# Side-chain swaps in an antibody Fv directed at a BrnT family toxin

The target is a BrnT family toxin: MKIAGFDWDEGNWPKCGKHGVSRDEIEQVLLGTPAVMPDSTQDEPRMRAIGKTDVGRYAFLVFMLRKKDEKTWLRPISARYMHQKEVSHYENQI

The starting Fv, numbered sequentially along each chain, is: VH: QVQLQQSGPRLVRPSQTLSLTCAISGDSVTDVIVYWSWIRQSPSRGLEWLGRTYFILKWYNDYAVSVKSRITVNPDTSRNQFTLQLNSVTPEDTALYYCARAGDLDDHYSSSLFHYWGQGTLVTVSS VL: QSALTQPASVSGSPGQSITISCTGTSSNIGGNNYVNWYQQHPDKAPKVLLYEVSKRASGVSSRFSGSKSGNTASLTISGLQAEDQADYHCSSFAQGEGVVFGGGTKLTVL

Predicted structure:
Amino acid sequence: MKIAGFDWDEGNWPKCGKHGVSRDEIEQVLLGTPAVMPDSTQDEPRMRAIGKTDVGRYAFLVFMLRKKDEKTWLRPISARYMHQKEVSHYENQI
Amino acid sequence: QVQLQQSGPRLVRPSQTLSLTCAISGDSVTDVIVYWSWIRQSPSRGLEWLGRTYFILKWYNDYAVSVKSRITVNPDTSRNQFTLQLNSVTPEDTALYYCARAGDLDDHYSSSLFHYWGQGTLVTVSS
Amino acid sequence: QSALTQPASVSGSPGQSITISCTGTSSNIGGNNYVNWYQQHPDKAPKVLLYEVSKRASGVSSRFSGSKSGNTASLTISGLQAEDQADYHCSSFAQGEGVVFGGGTKLTVL
């Protein structure tokens, strides 16, 4: 599967950054090697992601895939930094 | 146009494994934002979703609690199909089995809305 | 013992309106709007009628409408016609369980 890029519009930005994670940081996490799992609380095909920004700060993201112009795009939905308790818990499980 | 064609044996003995195949045309089993499900239908229980396989960056499975210990749904990318295996069957597993596709259709995204169905395979579990 | 409860059968005469109920819990129908309805004629696979409670699939007649209140969703067929004679199934998304269906309703047009 090849990702064409990020799907940003007024429907998800600046809303996705309301908790202080920048657009660049969201993209850093999703372009890295995040831990990804399905978000089964919604019927929409949403995914949860945990990963690090370039400076090593952990973020928790929700995103989905979108098909546009016969290409696949990453659409961020929400993002936040992880609390230290969450980081410690996650690191103990890897 | 997406089409789903089922195949597999129609008679299975108790305690054996029920195996069915769903061949896909007009789409790829690796298509993203698409969910490949097995659903069965019996007079006593109606329609019953059994489980699914889907590809979003990697392969995932979800299985209904009622069959979770006995079910496997696998993609077969080389043949563009997906399969059902249901272990340790009993006569209560006698049903009309369907494969079905949910997900992306005309800018609507749903993992639980099945627009495309196979033709159905009546599987009888008996001695 | 399906997760969602539908009447086993409903009947009506041509031109009448009928309603088919689908009752669940707060963890499915009561907790979200992912309620779908399917029509199934004999020896055929189900076909989508409605999704998200009340939205009609492409090509579905406006005689089919849907609603929900609390834990109960309803399919209403107005101006009943002979070709409406079929089985009708509701479904929902249930937290922790995935897709759940009703037991199905056989509609007879008299």

All structures are predictions, and whether a swap strengthens, weakens or maintains binding is likewise computed rather than measured.

## 1. Heavy Y60L

Heavy Y60L, in CDR-H2, is computed to be strongly unfavorable relative to the starting design, the initial parent. The tyrosine lies against target M37, P38 and M47 and hydrogen bonds to the backbone of target V36. The mutant cannot be placed reliably on the toxin, suggesting that leucine is too small to cover this nonpolar patch.

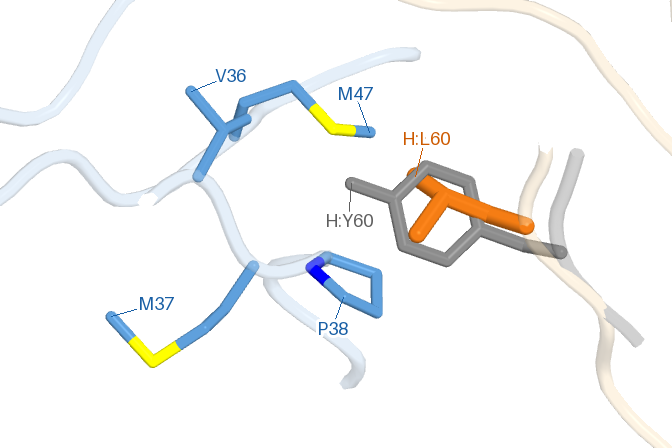
Heavy Y60L beside target V36, M37, P38 and M47, with the old side chain gray, the new one orange and target residues blue. Only one of the repeated predictions is pictured each time, with dashes for its possible hydrogen bonds; only those that persist from model to model count as bonds in the text.

## 2. Heavy Y60W

At the same position, heavy Y60W is computed to be favorable and is carried forward. Tryptophan keeps the contacts with target M37, P38 and M47 and trades the hydrogen bond to V36 for packing against it. Heavy L57 also gains contact with target F63. A broad aromatic surface appears to matter more here than the hydroxyl.

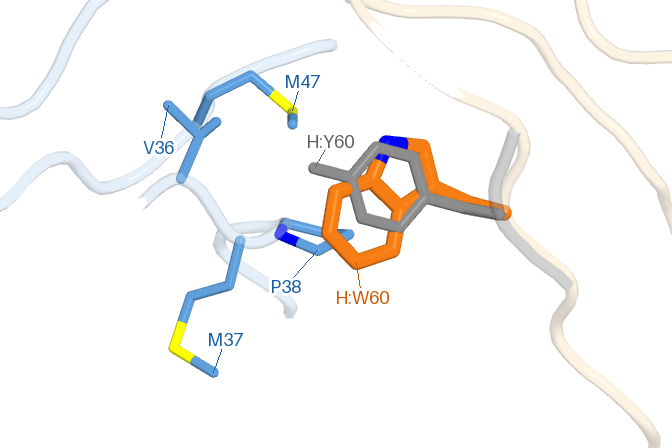
Heavy Y60W with target V36, M37, P38 and M47.

## 3. Heavy S111H/light F93H

The heavy S111H/light F93H mutant is computed to be highly unfavorable. In the parent, heavy S111 of CDR-H3 hydrogen bonds to the backbone and side chain of target D43, while light F93 of CDR-L3 only grazes target S40, Q42 and D43. No dependable complex emerges. Disruption around D43 is plausible, but neither histidine can be blamed alone.

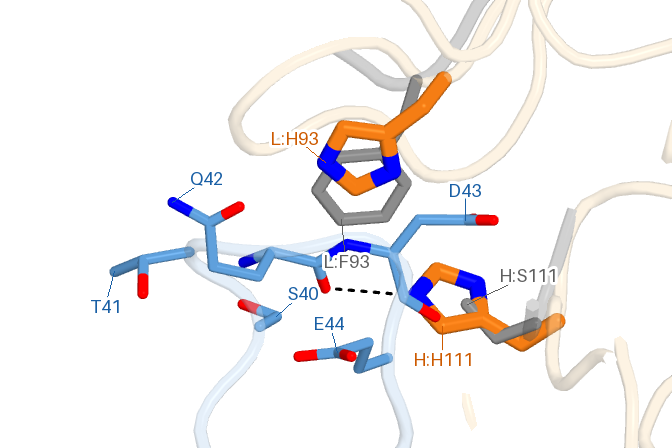
Heavy S111H/light F93H along the target stretch from S40 to E44.

## 4. Heavy V34Y/S111D

Combining heavy V34Y/S111D is computed to be strongly unfavorable. Heavy V34, in CDR-H1, makes only marginal contact with target K67, and the mutant's binding mode is uncertain. Aspartate at heavy 111 would put a negative charge beside target D43, a likely source of repulsion, although the bulk of the new tyrosine may also contribute.

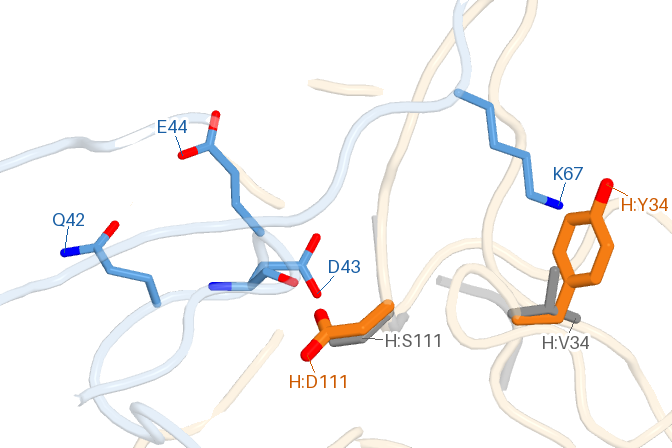
Heavy V34Y/S111D laid onto the parent's pose, with target Q42, D43, E44 and K67.

## 5. Heavy D107W/Y109T

A large unfavorable effect is computed for heavy D107W/Y109T in CDR-H3. Heavy D107 has no stable partner in the parent, whereas heavy Y109 rests against target P45, M64 and R66 and hydrogen bonds to the backbone of K67. Loss of the tyrosine is the likelier cause, but the swaps are made together and the mutant has no trustworthy pose.

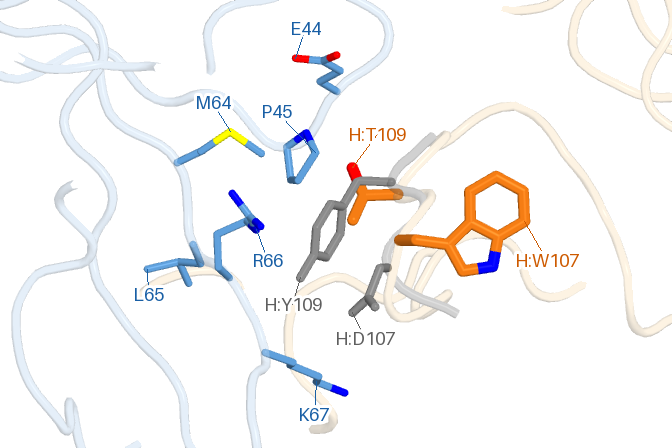
Heavy D107W/Y109T with target E44, P45 and M64 through K67.

## 6. Heavy L57H

Heavy L57H, in CDR-H2, is computed to be very unfavorable. Leucine sits among target M1, V36 and F63, all of them hydrophobic. The mutant's contacts cannot be assigned with confidence, but these residues would presumably offer poor compensation for burying the polar nitrogens of histidine.

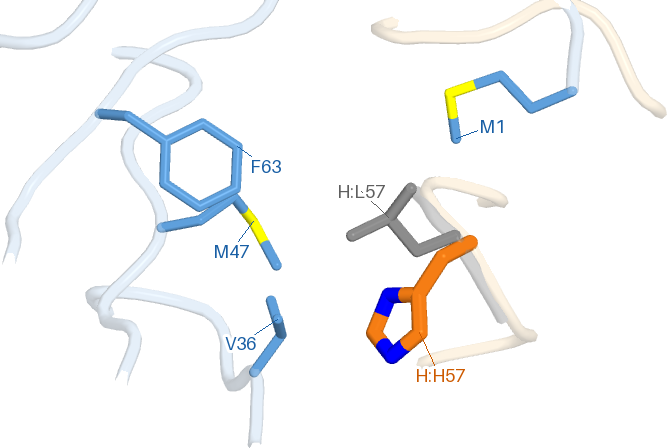
Heavy L57H with target M1, V36, M47 and F63.

## 7. Heavy Y35H/light F93I

The pair heavy Y35H/light F93I is computed to be strongly unfavorable. It replaces the CDR-H1 tyrosine that contacts target P45 and the phenylalanine that skims target S40, Q42 and D43. Both rings border the same target loop, which may lose support, but the prediction is too uncertain to show how or to separate the swaps.

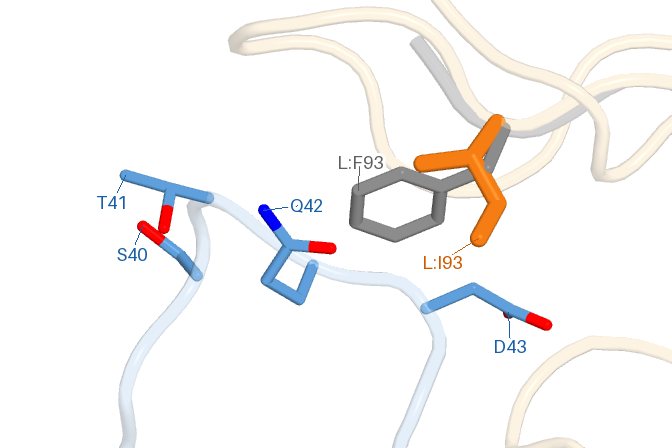
Light F93I, with the mutant laid onto the parent's pose, beside target S40 through D43.

## 8. Heavy S111R

Heavy S111R is computed to be strongly favorable, and this mutant becomes the parent. The backbone pairing with target D43 survives, and arginine hydrogen bonds to the backbone of target D39, Q42 and D43. Light F93 gains contact with target T41, while heavy V32 loses target L65.

The long side chain probably succeeds by reaching carbonyls that serine cannot. Its positive charge should also suit this acidic loop, although no salt bridge is modelled for it.

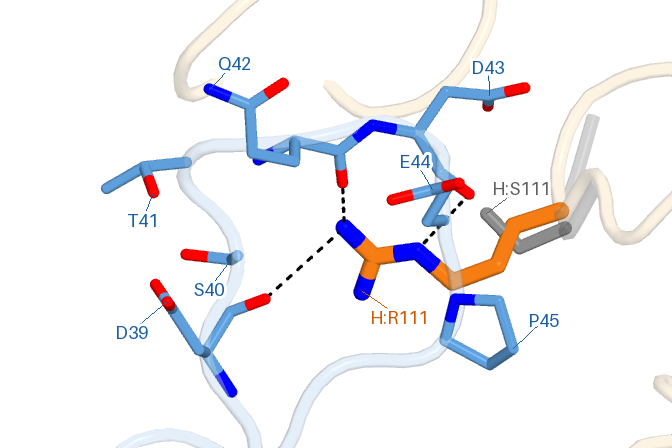
Heavy S111R with the target loop from D39 to P45.

## 9. Heavy Y109S/light Y34D

Against the new parent, heavy Y109S/light Y34D is computed to be highly unfavorable. Serine retains contact with target P45 but gives up M64, R66 and the hydrogen bond to K67. In CDR-L1, light Y34 hydrogen bonds to target Q42 and lies against D43, whereas aspartate finds no lasting partner, perhaps because the acidic loop repels it.

Light F93 also loses target T41, and a new hydrogen bond from heavy R111 to the backbone of target E44 does not compensate. Both swaps may contribute.

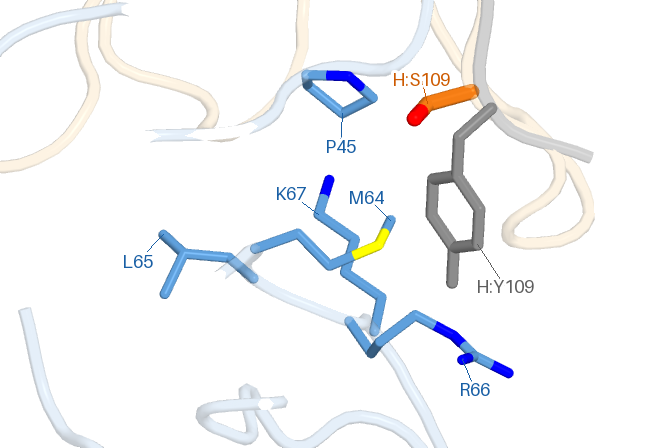
Heavy Y109S with target P45 and M64 through K67.

## 10. Heavy Y109G

The single swap heavy Y109G is computed to be strongly unfavorable. Glycine merely brushes target D43 and P45, without the tyrosine's packing or hydrogen bond. Heavy I33 loses target K67, light Y34 shifts its hydrogen bond from target Q42 to E44, and heavy R111 settles against target D43. The tyrosine thus seems both to supply contacts and to hold neighboring loops in register.

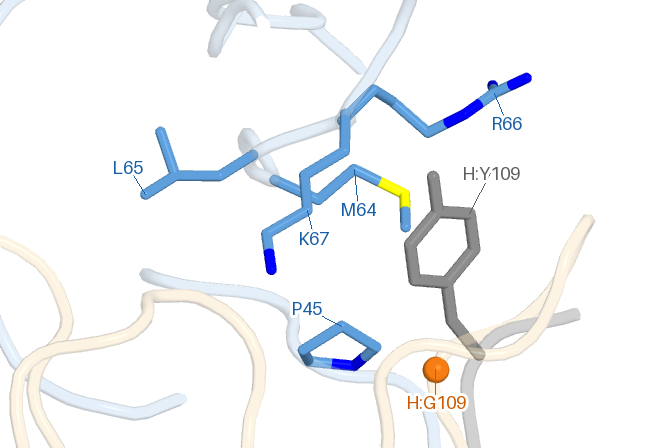
Heavy Y109G with target P45, M64, L65, R66 and K67.

## 11. Heavy Y109W/R111Q

For heavy Y109W/R111Q, the computed effect is very unfavorable, and no reliable pose is obtained. Glutamine lacks the charge and reach that arginine brings to target D39, Q42 and D43. Tryptophan may fit poorly in the tyrosine's place among target P45, M64 and R66. Either change could account for the result.

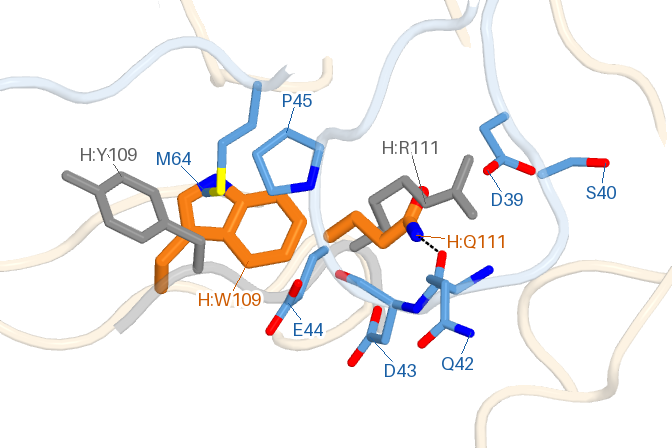
Heavy Y109W/R111Q with target D39, S40, Q42 through P45, and M64.

## 12. Heavy Y35H

On its own, heavy Y35H is computed to be unfavorable. Histidine scarcely reaches target P45, against which the tyrosine packs. Heavy V32 loses its backbone hydrogen bond to target K67, although it regains target L65 and heavy Y54 meets target P38. The smaller, more polar ring is probably a poorer partner for proline.

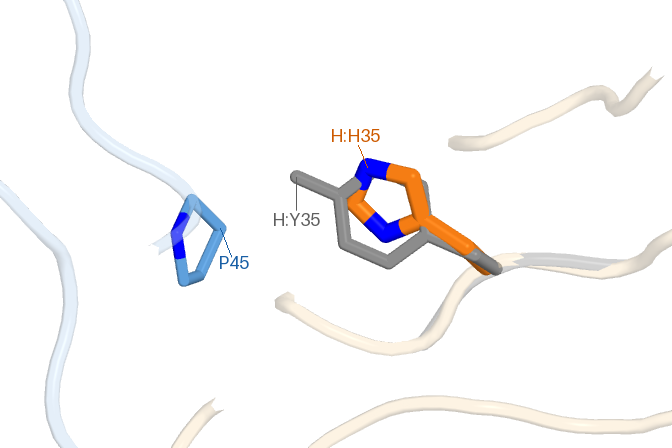
Heavy Y35H beside target P45.

## 13. Heavy I33D

Heavy I33D, in CDR-H1, is computed to be strongly unfavorable. Isoleucine nestles against target P45, L65, R66 and K67, linking the loop to the neighboring strand. The mutant's placement is unresolved, but a carboxylate here would probably be costly to bury and could not reproduce the hydrophobic packing.

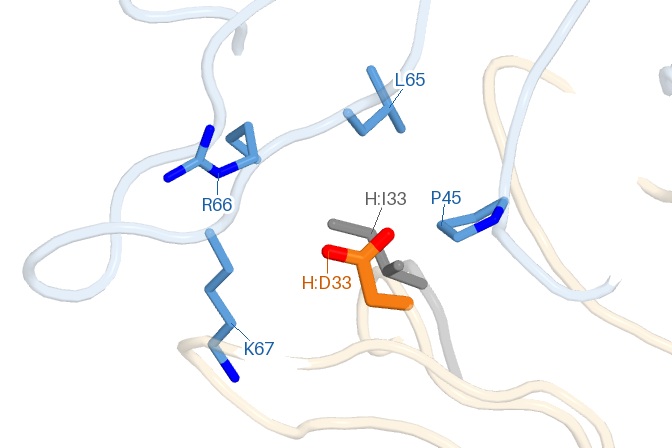
Heavy I33D with target P45, L65, R66 and K67.

## 14. Heavy L57F/light Y34R

The heavy L57F/light Y34R mutant is computed to be favorable, and both swaps pass into the parent. Leucine contacts target M1 and V36, whereas phenylalanine contacts M1 and F63, keeping the site nonpolar. Light R34 gives up the tyrosine's hydrogen bond to target Q42, stays against D43 and adds a salt bridge to it. Heavy Y54 also gains target P38. Aromatic packing and charge pairing are both plausible benefits, but their shares cannot be separated.

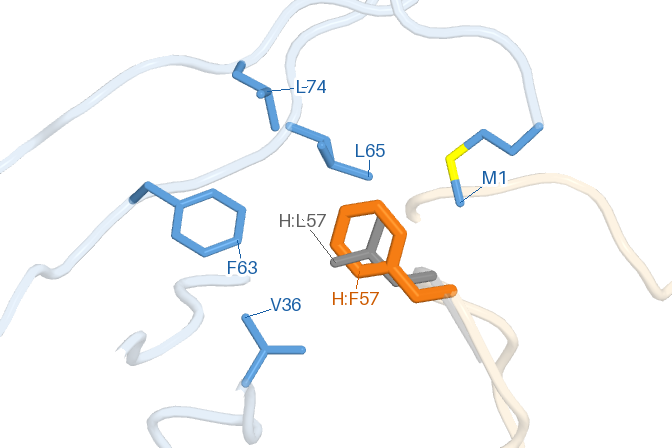
Heavy L57F with target M1, V36, F63, L65 and L74.

## 15. Heavy Y35V

An unfavorable effect is computed for heavy Y35V. Valine loses target P45 and makes no other persistent contact. Target K67 loses its hydrogen bond with the heavy V32 backbone, along with its packing and salt bridge with heavy D104. Contact between heavy V32 and target L65, and a salt bridge from light R34 to target E44, do not offset this. Like histidine, valine appears too short for the position.

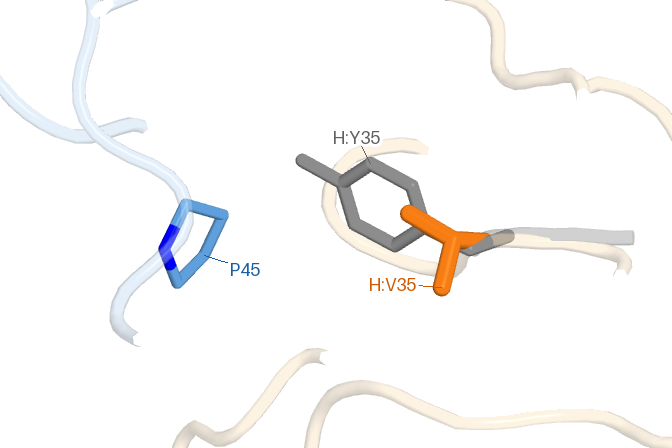
Heavy Y35V beside target P45.

## 16. Heavy Y109F

Heavy Y109F, which removes only a hydroxyl, is computed to be unfavorable. The ring still lies against target P45, M64 and R66, but the hydrogen bond to the K67 backbone is gone. Salt bridges from heavy D104 to target K67 and from heavy D107 to target R66 also disappear, while light R34 gains one with target E44. The hydroxyl may help align CDR-H3 with this basic strand.

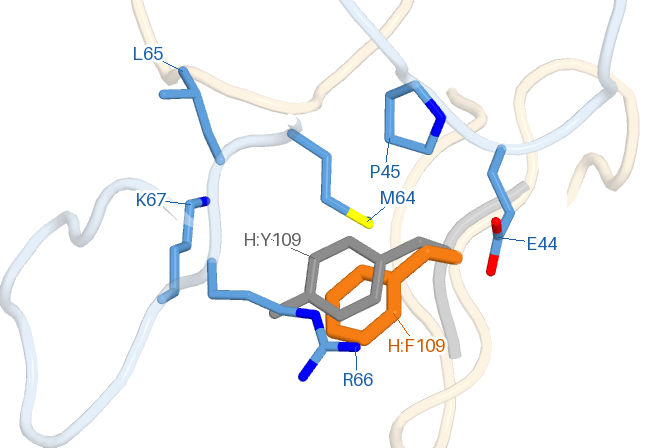
Heavy Y109F with target E44, P45 and M64 through K67.

## 17. Light F93Y

Light F93Y is computed to be essentially neutral, and the parent is retained. Tyrosine stays against target Q42 and D43, loses contact with T41 and adds a hydrogen bond to the backbone of S40. The gain and the loss appear to balance.

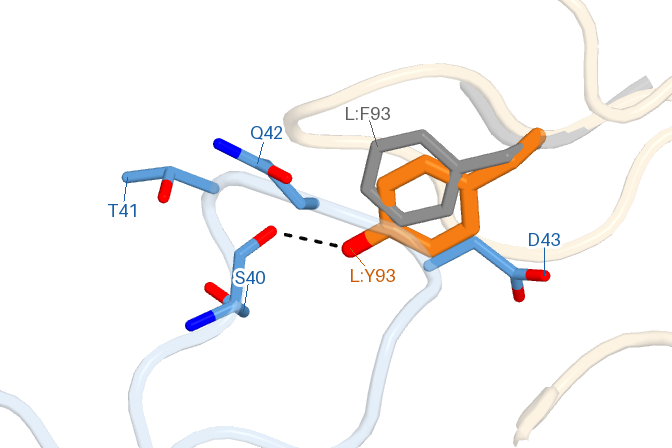
Light F93Y with target S40, T41, Q42 and D43.

## Final design and target preferences

The best design carries heavy L57F/Y60W/S111R and light Y34R. It is computed to be far more favorable than the start, and its interface is predicted with confidence.

Its sequence is: VH: QVQLQQSGPRLVRPSQTLSLTCAISGDSVTDVIVYWSWIRQSPSRGLEWLGRTYFIFKWWNDYAVSVKSRITVNPDTSRNQFTLQLNSVTPEDTALYYCARAGDLDDHYSRSLFHYWGQGTLVTVSS VL: QSALTQPASVSGSPGQSITISCTGTSSNIGGNNRVNWYQQHPDKAPKVLLYEVSKRASGVSSRFSGSKSGNTASLTISGLQAEDQADYHCSSFAQGEGVVFGGGTKLTVL

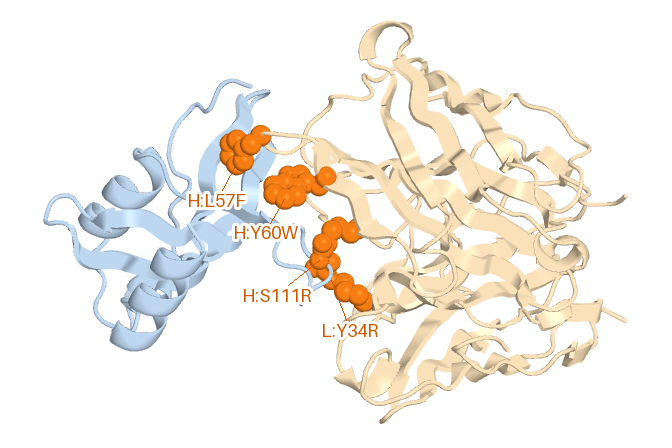
The whole final complex, with the target pale blue, the binder pale orange and side chains that differ from the start as orange spheres.

At the acidic target loop around D43, the predictions favor hydrogen bond donors and positive charge. Heavy R111 is the clearest case, flanked by heavy S110 and S112. Light R34 fits this pattern, though it was assessed only alongside heavy F57, and light 93 accepts phenylalanine or tyrosine.

Over the nonpolar surface formed by target M1, M37, P38, M47 and F63, they favor large hydrophobic side chains: tryptophan at heavy 60, and phenylalanine or leucine at heavy 57. Around target P45 and the strand from M64 to K67, they favor keeping heavy I33, Y35 and Y109, the last with its hydroxyl. Acidic residues have a place here, with heavy D31 and D104 pairing with target K67 and heavy D107 with target R66.

The predictions argue against shrinking heavy 35, 60 or 109 and against placing polar or charged groups at heavy 33 or 57. Acidic residues facing target D43 also look best avoided, although that evidence comes only from paired swaps.